The binder covers a mostly helical surface on a DUF86 domain-containing protein from an unclassified Rhizobium, where acidic and basic side chains lie among nonpolar ones. The binder is a nanobody, and both chains are numbered sequentially, without an antibody numbering scheme.

Target sequence: MSASKAPLLRLRHIRDELDWILPTFHDVSFESFAADIVQIRAAERGLLIISEAAKALPIDMLDSYPQIEWHAVRSIGNLLRHEYERVEPRTLWRTVTVSLPRLSVVIDKMLADQAG

Starting nanobody: EVQLVESGGGLVQPGGSLRLSCAASGSYFENAIKAWYRQAPGKGRELVAGILEDGEIVYADSVKGRFTISRDNAKNTLYLQMNSLRPEDTAVYYCAFFDLAYGGRPGRAYWGQGTLVTVSS

The predicted pose of the binder on its target:
């Protein structure tokens, strides 16, 4: 992979995951989510992919978008991979229903900035 | 643009049976999490049954022993056999597939249009 295109590729990976996650979890109540092992598994995998891609983004790029708590985004994949029993369904649910919509707006801005 | 096609819904008396089918397309069927959901009037959508990525089968407590999820990989078709139907099973039933990301390929979720099951005497 070309070093000059690596951040763009990671941003596209994040965009691709958001494209299916956001509609999937739109208006899903916590009670419905917590009772649905299929949605929990899907959320966990989507978040793992987003977290891995975010870890591969240059820190100085992330510093230009401080409205996102990038430490949290980059860290959640570690929890999901190694200690996933400690990621409570409510945390997963808030992440996919509240935090990811906010991230989506910023990812679109980052993609646009990279194209210019 | 590829649309999941559900069939087999209808009106049935309590104690009756129906078999729902969901014809999927594309290469995602074998590896996806496969699920049936239902939504009764005024309620949220709920998981009825699923086949997880490792083949584990799960059921909602309310349908255990009455419903059976199955698949035919050669036909890319997911099934739900519903026996001993009750009025509270009345809902629109949806099939869904969660094709999780692997090897650089992005994840996707596929939802059907829904098929109405009405259980009424």
């Amino acid at each position: 992979m070309s070093a000059s295109k690596a951040p763009l590729l990671r941003l596209r990976h994040i965009r691709d995951e958001l494209d299916w996650i956001l509609p999937t979890f739109h208006d899903v109540s916590f009670e419905s989510f917590a009772a649905d092992i299929v949605q929990i598994r899907a959320a966990e995998r989507g978040l793992l992919i987003i977290s891995e891609a975010a870890k591969a983004l240059p820190i100085d790029m992330l510093d230009s978008y401080p409205q996102i708590e990038w430490h949290a985004v980059r860290s959640i994949g570690n929890l999901l991979r190694h200690e996933y029993e400690r990621v409570e369904p409510r945390t997963l649910w808030r992440t996919v229903t509240v935090s990811l919509p906010r991230l989506s707006v910023v990812i679109d801005k980052m993609l646009a900035d990279q194209a210019g | 643009e590829v649309q999941l096609v559900e069939s087999g819904g209808g009106l049935v008396q309590p104690g009756g049976s129906l078999r729902l089918s969901c014809a999927a397309s594309g290469s995602y069927f074998e590896n996806a999490i496969k699920a049936w959901y239902r939504q009764a009037p005024g309620k949220g959508r709920e998981l009825v049954a699923g086949i997880l990525e490792d083949g584990e089968i799960v059921y909602a407590d309310s349908v255990k022993g009455r419903f059976t999820i199955s698949r035919d990989n050669a036909k890319n078709t997911l099934y739900l056999q519903m026996n001993s139907l009750r009025p509270e099973d009345t809902a629109v039933y949806y099939c869904a597939f969660f094709d999780l990301a692997y090897g650089g390929r992005p994840g996707r979720a596929y939802w059907g249009q829904g098929t109405l099951v009405t259980v009424s005497s």

At the start, the binder's I33, A35, L47 and F98 surround the target's V38. Its framework Y37 hydrogen-bonds to target D36, and its E53 forms a salt bridge with target R41. The CDR3 loop reaches across the target's D16, E17, A42, R45 and I49.

Every structure and effect here comes from a prediction, and none has been confirmed by experiment. Each variant mutates the reference, meaning the best binder so far, and is compared with it.

## Arginine at 107

What happens with G to R at position 107, in CDR3? The mutation is predicted to be harmful. Glycine's backbone hydrogen-bonds to the target's E17, whereas arginine loses that bond and only grazes target W20. The binder's A101 and P106 also let go of target I49 and D16, which suggests that the loop is displaced.

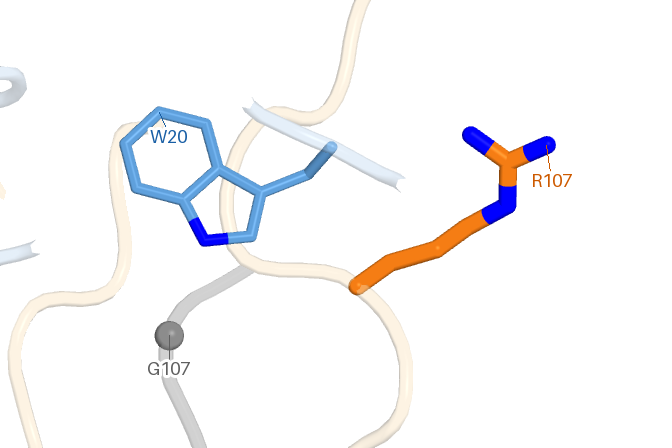
G to R at 107 near target W20, with the old binder laid onto the new pose, the old side chain gray, the new one orange and target residues blue. In every panel, a dashed line is a polar contact in that particular model; some don't hold up in repeat predictions, and the text doesn't count them.

## Tryptophan at 107

How does G to W at position 107 fare? The calculation disfavors it. Tryptophan packs against the target's W20, A42 and R45, but the pose shifts, and the E17 bond and the contacts with target I49 and D16 disappear. The rigid ring seems to fit only at its neighbors' expense.

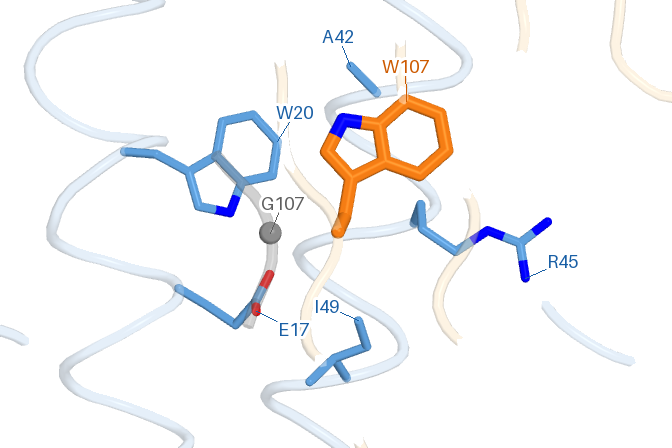
G to W at 107, with target E17, W20, A42, R45 and I49.

## Histidine at 108, glutamate at 109

What if R to H at position 108 comes with A to E at position 109? This variant is far less likely to bind, by the model. Both original CDR3 residues brush the target's W20, and A109 also brushes T24. With the replacements, no reliable pose emerges, and neither mutation can be blamed alone.

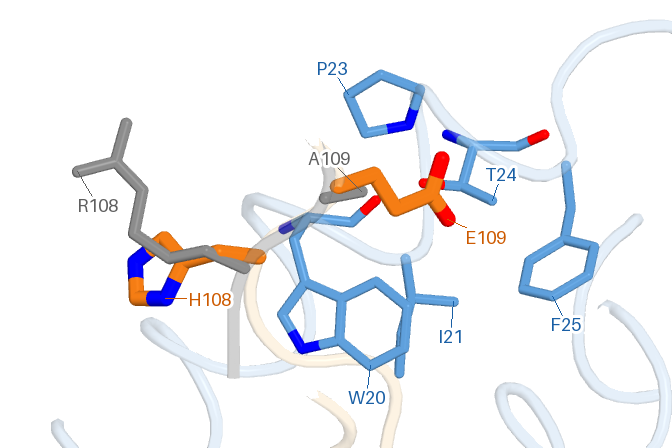
R to H at 108 and A to E at 109, laid onto the earlier pose, with target W20, I21, P23, T24 and F25.

## Glutamate at 102

Does Y to E at position 102 make a difference? It is predicted to be harmless, with no real gain. An acid might be expected to pair with the target's R45, but glutamate only skims it, as tyrosine does. The binder's G107 gains a backbone hydrogen bond to target W20, yet the reference stays.

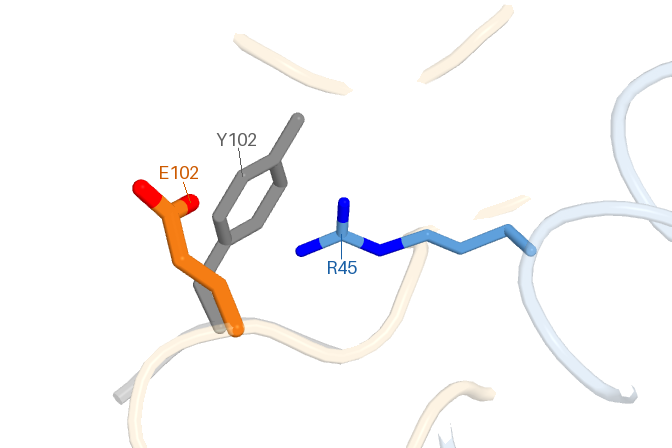
Y to E at 102, with target R45.

## Leucine at 101

Where does A to L at position 101 lead? The variant is about as likely to bind as the reference, by the model, and is not kept. Alanine packs against the target's I49 and bonds through its backbone to R45, while leucine holds no lasting contact. New contacts from the binder's L100 and G107 to target W20 may compensate.

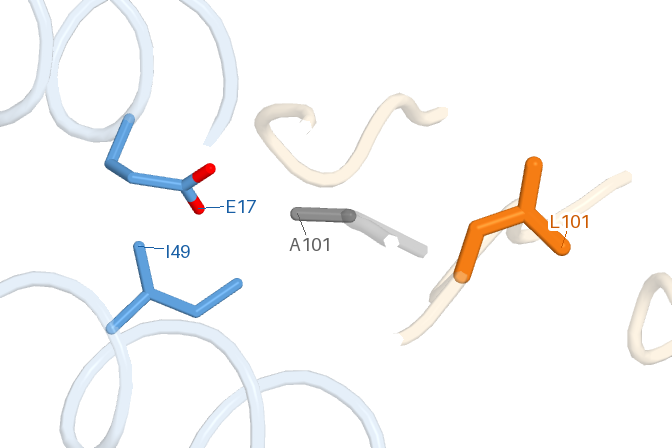
A to L at 101, with target E17 and I49.

## Valine at 100

What comes of L to V at position 100? The calculation neither favors nor disfavors it, so leucine stays. The shorter side chain remains against the target's R45 and trades A42 for W20. The binder's I33 gains contact with target R41, while A101 loses its bond to R45, in what looks like an even exchange.

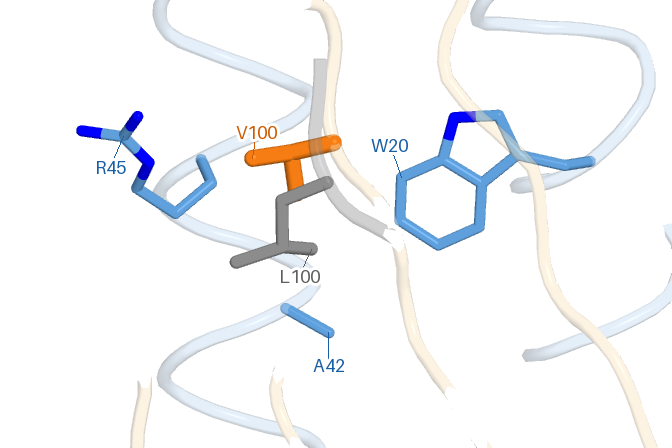
L to V at 100, with target W20, A42 and R45.

## Isoleucine at 107

How does the model respond to G to I at position 107? It finds the variant much less likely to bind. In place of the pose with glycine bonded to the target's E17, it offers no dependable arrangement. Isoleucine branches right beside the backbone, which may crowd the loop here.

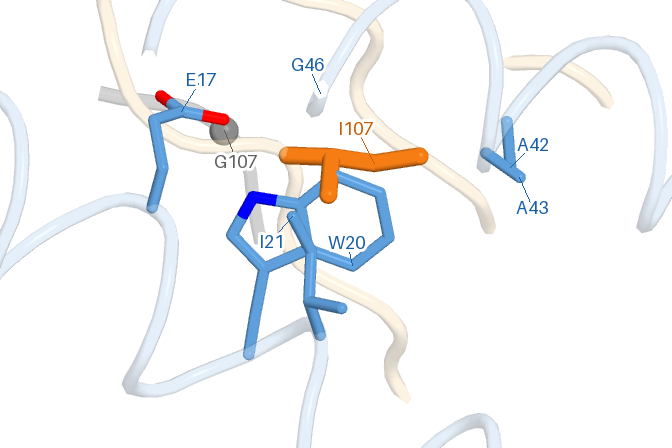
G to I at 107, laid onto the earlier pose, with target E17, W20, I21, A42, A43 and G46.

## Isoleucine at 100, proline at 109

What about L to I at position 100 together with A to P at position 109? The pair is predicted to be harmless but no improvement, and is dropped. Proline rests more fully than alanine on the target's W20 and T24, and the binder's R108 and I33 gain packing on target W20 and R41. Losses may offset this: isoleucine keeps target R45 but not A42, and the binder's A101 leaves target I49.

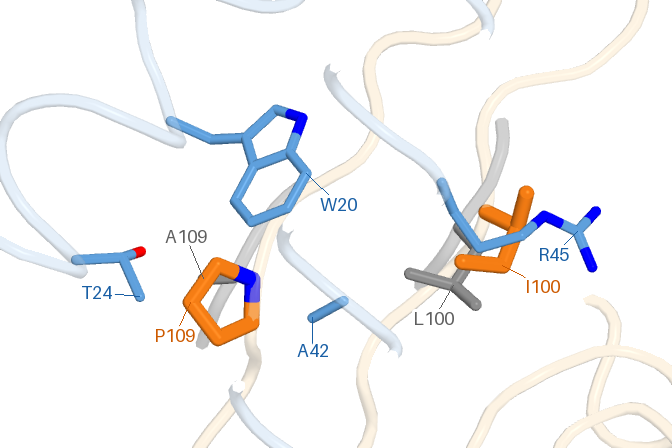
L to I at 100 and A to P at 109, with target W20, T24, A42 and R45.

## Glycine at 101, serine at 109

What follows from A to G at position 101 with A to S at position 109? The calculation favors the pair, which becomes the reference. Glycine gives up alanine's hold on the target's R45 and I49, and serine touches W20 and T24 as lightly as alanine does. However, the binder's L100 gains packing on target W20 and R41. The loop may be settling differently, though the credit cannot be divided between the mutations.

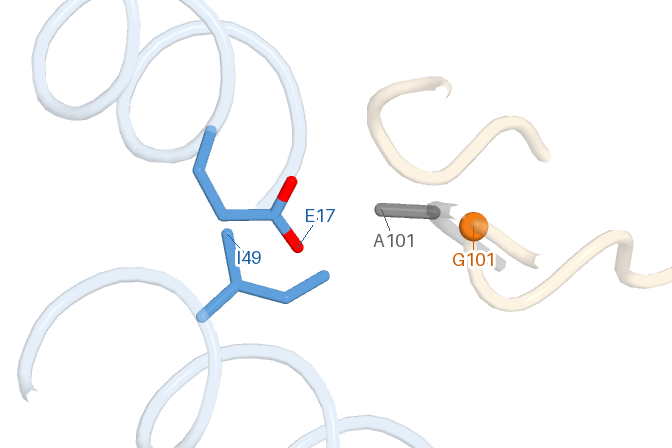
A to G at 101, with target E17 and I49.

## Glutamate at 52

What does L to E at position 52, in CDR2, do? It is predicted to be very harmful. Leucine lies loosely by the target's I37, V38 and R41, and glutamate forms a salt bridge with R41. That bridge may not repay the cost of placing a charge beside nonpolar residues and next to the binder's acidic E53.

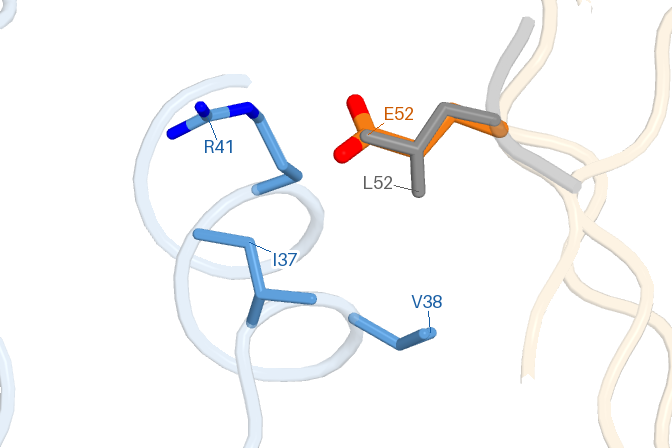
L to E at 52, with target I37, V38 and R41.

## Tyrosine at 33

How does I to Y at position 33, in CDR1, turn out? The calculation strongly disfavors it. Tyrosine keeps isoleucine's contact with the target's V38 and adds R41 and A42. The binder's A35 and L52 also gain packing, while L100 loses target R41. Crowding is possible, but the contacts do not explain so large a setback.

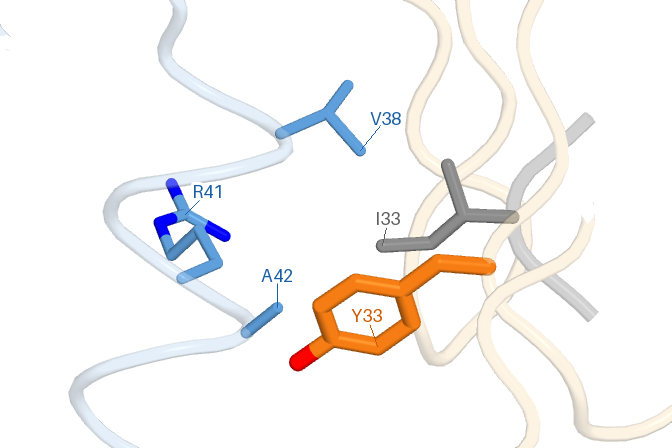
I to Y at 33, with target V38, R41 and A42.

## Leucine at 108

What is the effect of R to L at position 108? The variant is far less likely to bind, by the model. Arginine only grazes the target's W20, yet leucine leaves no trustworthy pose. This isolated mutation shows that the position matters, perhaps by supporting the shape of CDR3.

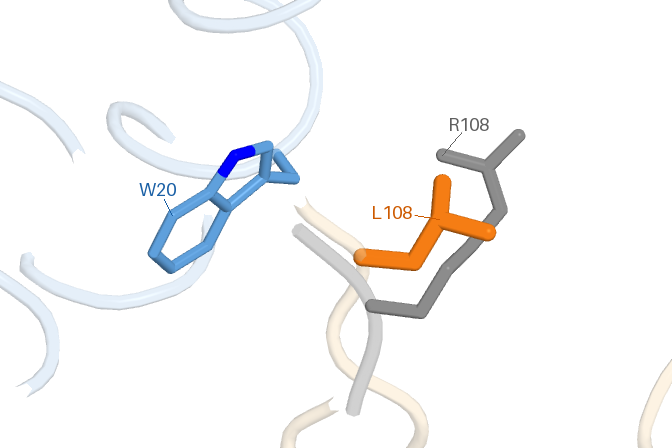
R to L at 108, with target W20.

## Methionine at 107

What happens with G to M at position 107? It is predicted to be helpful and enters the reference. Methionine keeps the backbone bond to the target's E17 and packs against E17, W20, A42, R45 and I49. The binder's S109 now packs on and hydrogen-bonds to target W20, while L100 gives up target W20, R41 and A42.

A flexible, unbranched, uncharged side chain seems able to fill this space without breaking the backbone bond. The earlier substitutions here lack G101 and S109, so comparison with them is imperfect.

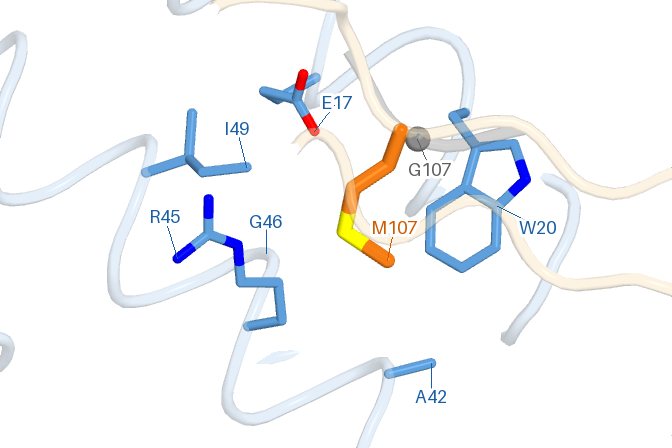
G to M at 107, with target E17, W20, A42, R45, G46 and I49.

## Tyrosine at 98

Does F to Y at position 98, in CDR3, matter? The variant is more likely to bind, by the model, and becomes the reference. Tyrosine retains phenylalanine's packing on the target's W20 and V38 and adds A42. No hydrogen bond appears for its hydroxyl, so a snugger fit is the likelier explanation.

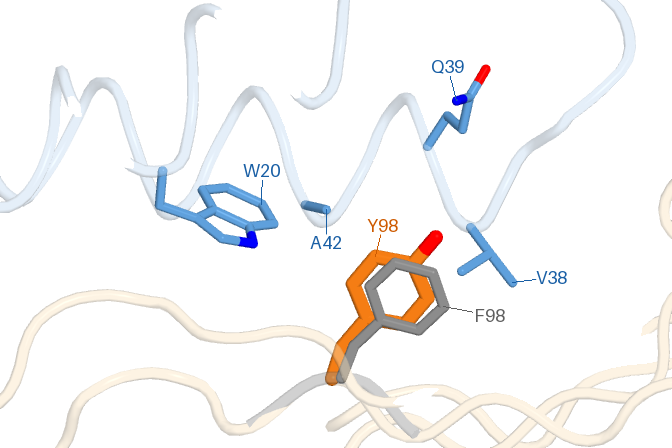
F to Y at 98, with target W20, V38, Q39 and A42.

## Isoleucine at 109

Where does S to I at position 109 leave the design? The calculation disfavors it. Isoleucine still lies against the target's W20, but its side chain cannot make serine's hydrogen bond. The binder's Y98 also loses packing on target W20, and M107 on target E17, suggesting that the extra bulk unsettles the loop.

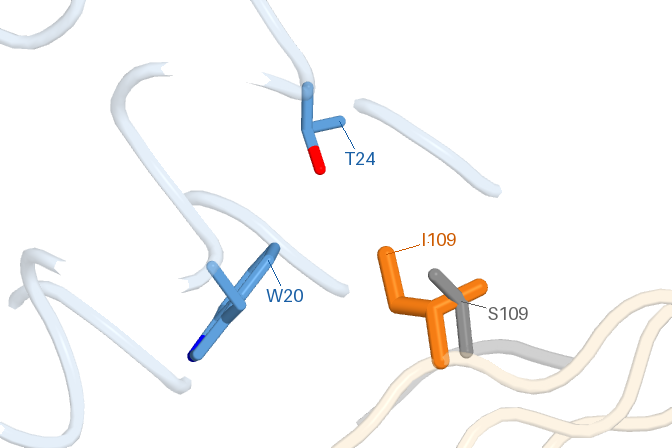
S to I at 109, with target W20 and T24.

## Asparagine at 106, arginine at 107

How do P to N at position 106 and M to R at position 107 fare together? They are predicted to be very harmful. Proline rests on the target's D16 and E17, whereas asparagine barely reaches D16. Arginine keeps none of methionine's contacts, and the binder's S109 loses packing on target W20. The loop seems to lose its footing, though either mutation could contribute.

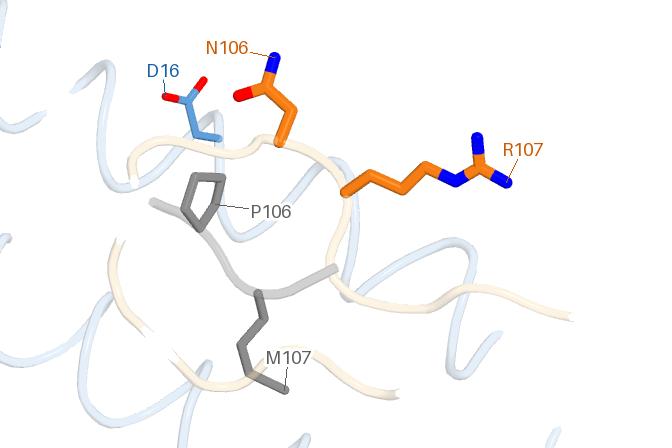
P to N at 106 and M to R at 107, with target D16 and the old binder laid onto the new pose.

## Histidine at 107

What comes of M to H at position 107? By the model, the variant is much less likely to bind. Histidine packs against the same target residues, E17, W20, A42 and R45, and a hydrogen bond to E17 replaces the backbone one. Such similar contacts explain little, but a rigid polar ring may be costly to bury here.

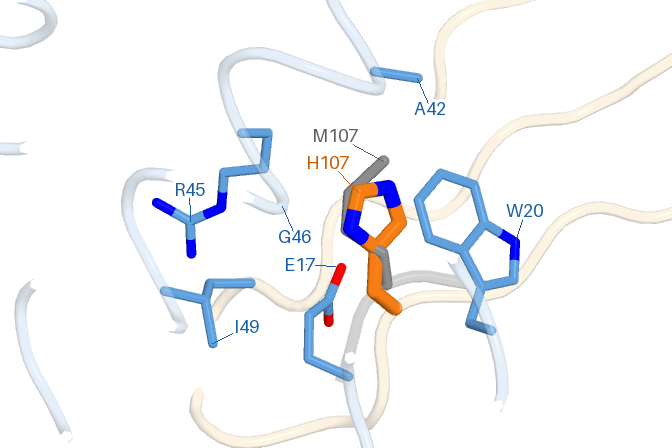
M to H at 107, with target E17, W20, A42, R45, G46 and I49.

## Aspartate at 101, glycine at 109

What if G to D at position 101 joins S to G at position 109? The calculation strongly disfavors the pair. Aspartate loses even glycine's light touch on the target's R45, and G109 lacks serine's bond and packing with target W20. The binder's M107 gains a backbone bond to target W20 but loses packing on E17, and its A35 gains contact with target V38. Losing serine is a plausible cause, though it is not isolated.

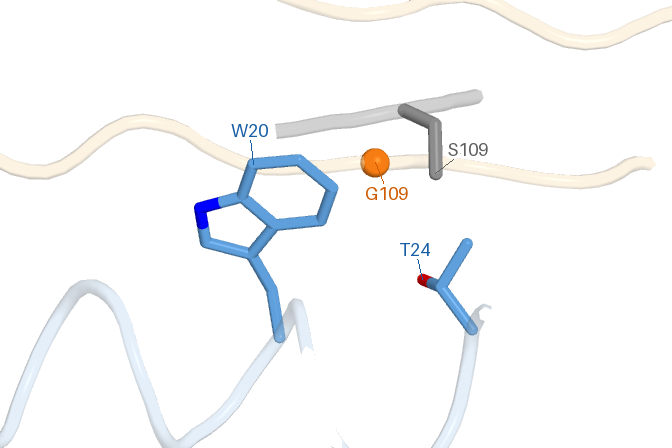
S to G at 109, with target W20 and T24.

## Tryptophan at 100

How does L to W at position 100 turn out? It is predicted to be harmful. Tryptophan keeps leucine's packing and backbone bond with the target's R45 and adds R41 and A42. Meanwhile, the binder's Y102 loses packing on target R45 and M107 on target E17, so the large ring probably nudges them out of place.

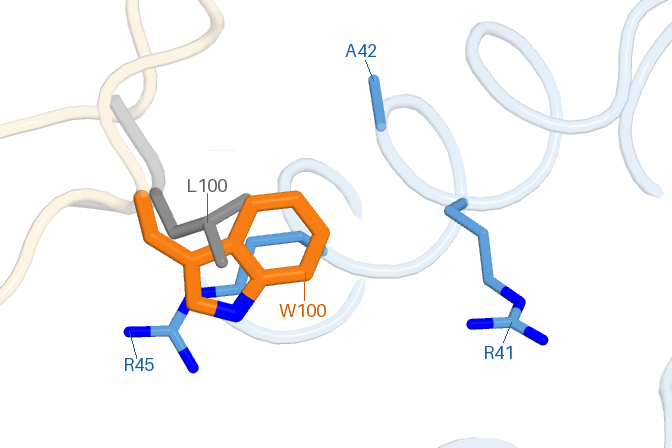
L to W at 100, with target R41, A42 and R45.

## What this target wants

The best design carries F to Y at position 98, A to G at position 101, G to M at position 107 and A to S at position 109. It is far more likely to bind than the start, by the model, and its predicted interface is confident.

Final nanobody: EVQLVESGGGLVQPGGSLRLSCAASGSYFENAIKAWYRQAPGKGRELVAGILEDGEIVYADSVKGRFTISRDNAKNTLYLQMNSLRPEDTAVYYCAFYDLGYGGRPMRSYWGQGTLVTVSS

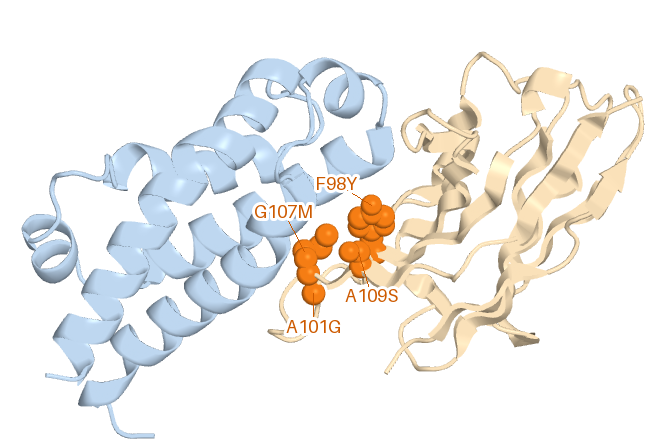
The whole final complex, with the target pale blue, the binder pale orange and side chains that differ from the start as orange spheres.

Around the target's E17, W20, A42 and R45, the predictions favor a closely fitted CDR3. Position 107 does best with flexible, nonpolar methionine and a backbone bond to E17. Tyrosine at 98 spans target W20, V38 and A42, and a small hydroxyl side chain at 109 bonds to W20. Position 100 takes a modest aliphatic residue against target R45, while 101 and 102 tolerate some change. R108 appears worth keeping despite its slight contact, and P106 covers target D16 and E17.

Around the target's D36, I37, V38 and R41, the predictions favor the aliphatic I33 and L52. The binder's L47 and V58 add packing, Y37 bonds to target D36, and E53 and E56 pair with target R41, though these positions remain untested.

The calculation disfavors larger rings at 33 and 100, an acid at 52, leucine at 108, isoleucine at 109, and arginine, isoleucine, histidine or tryptophan at 107. On this surface, it tends to reward added contacts only when the side chain suits the space and leaves the rest of the loop well seated.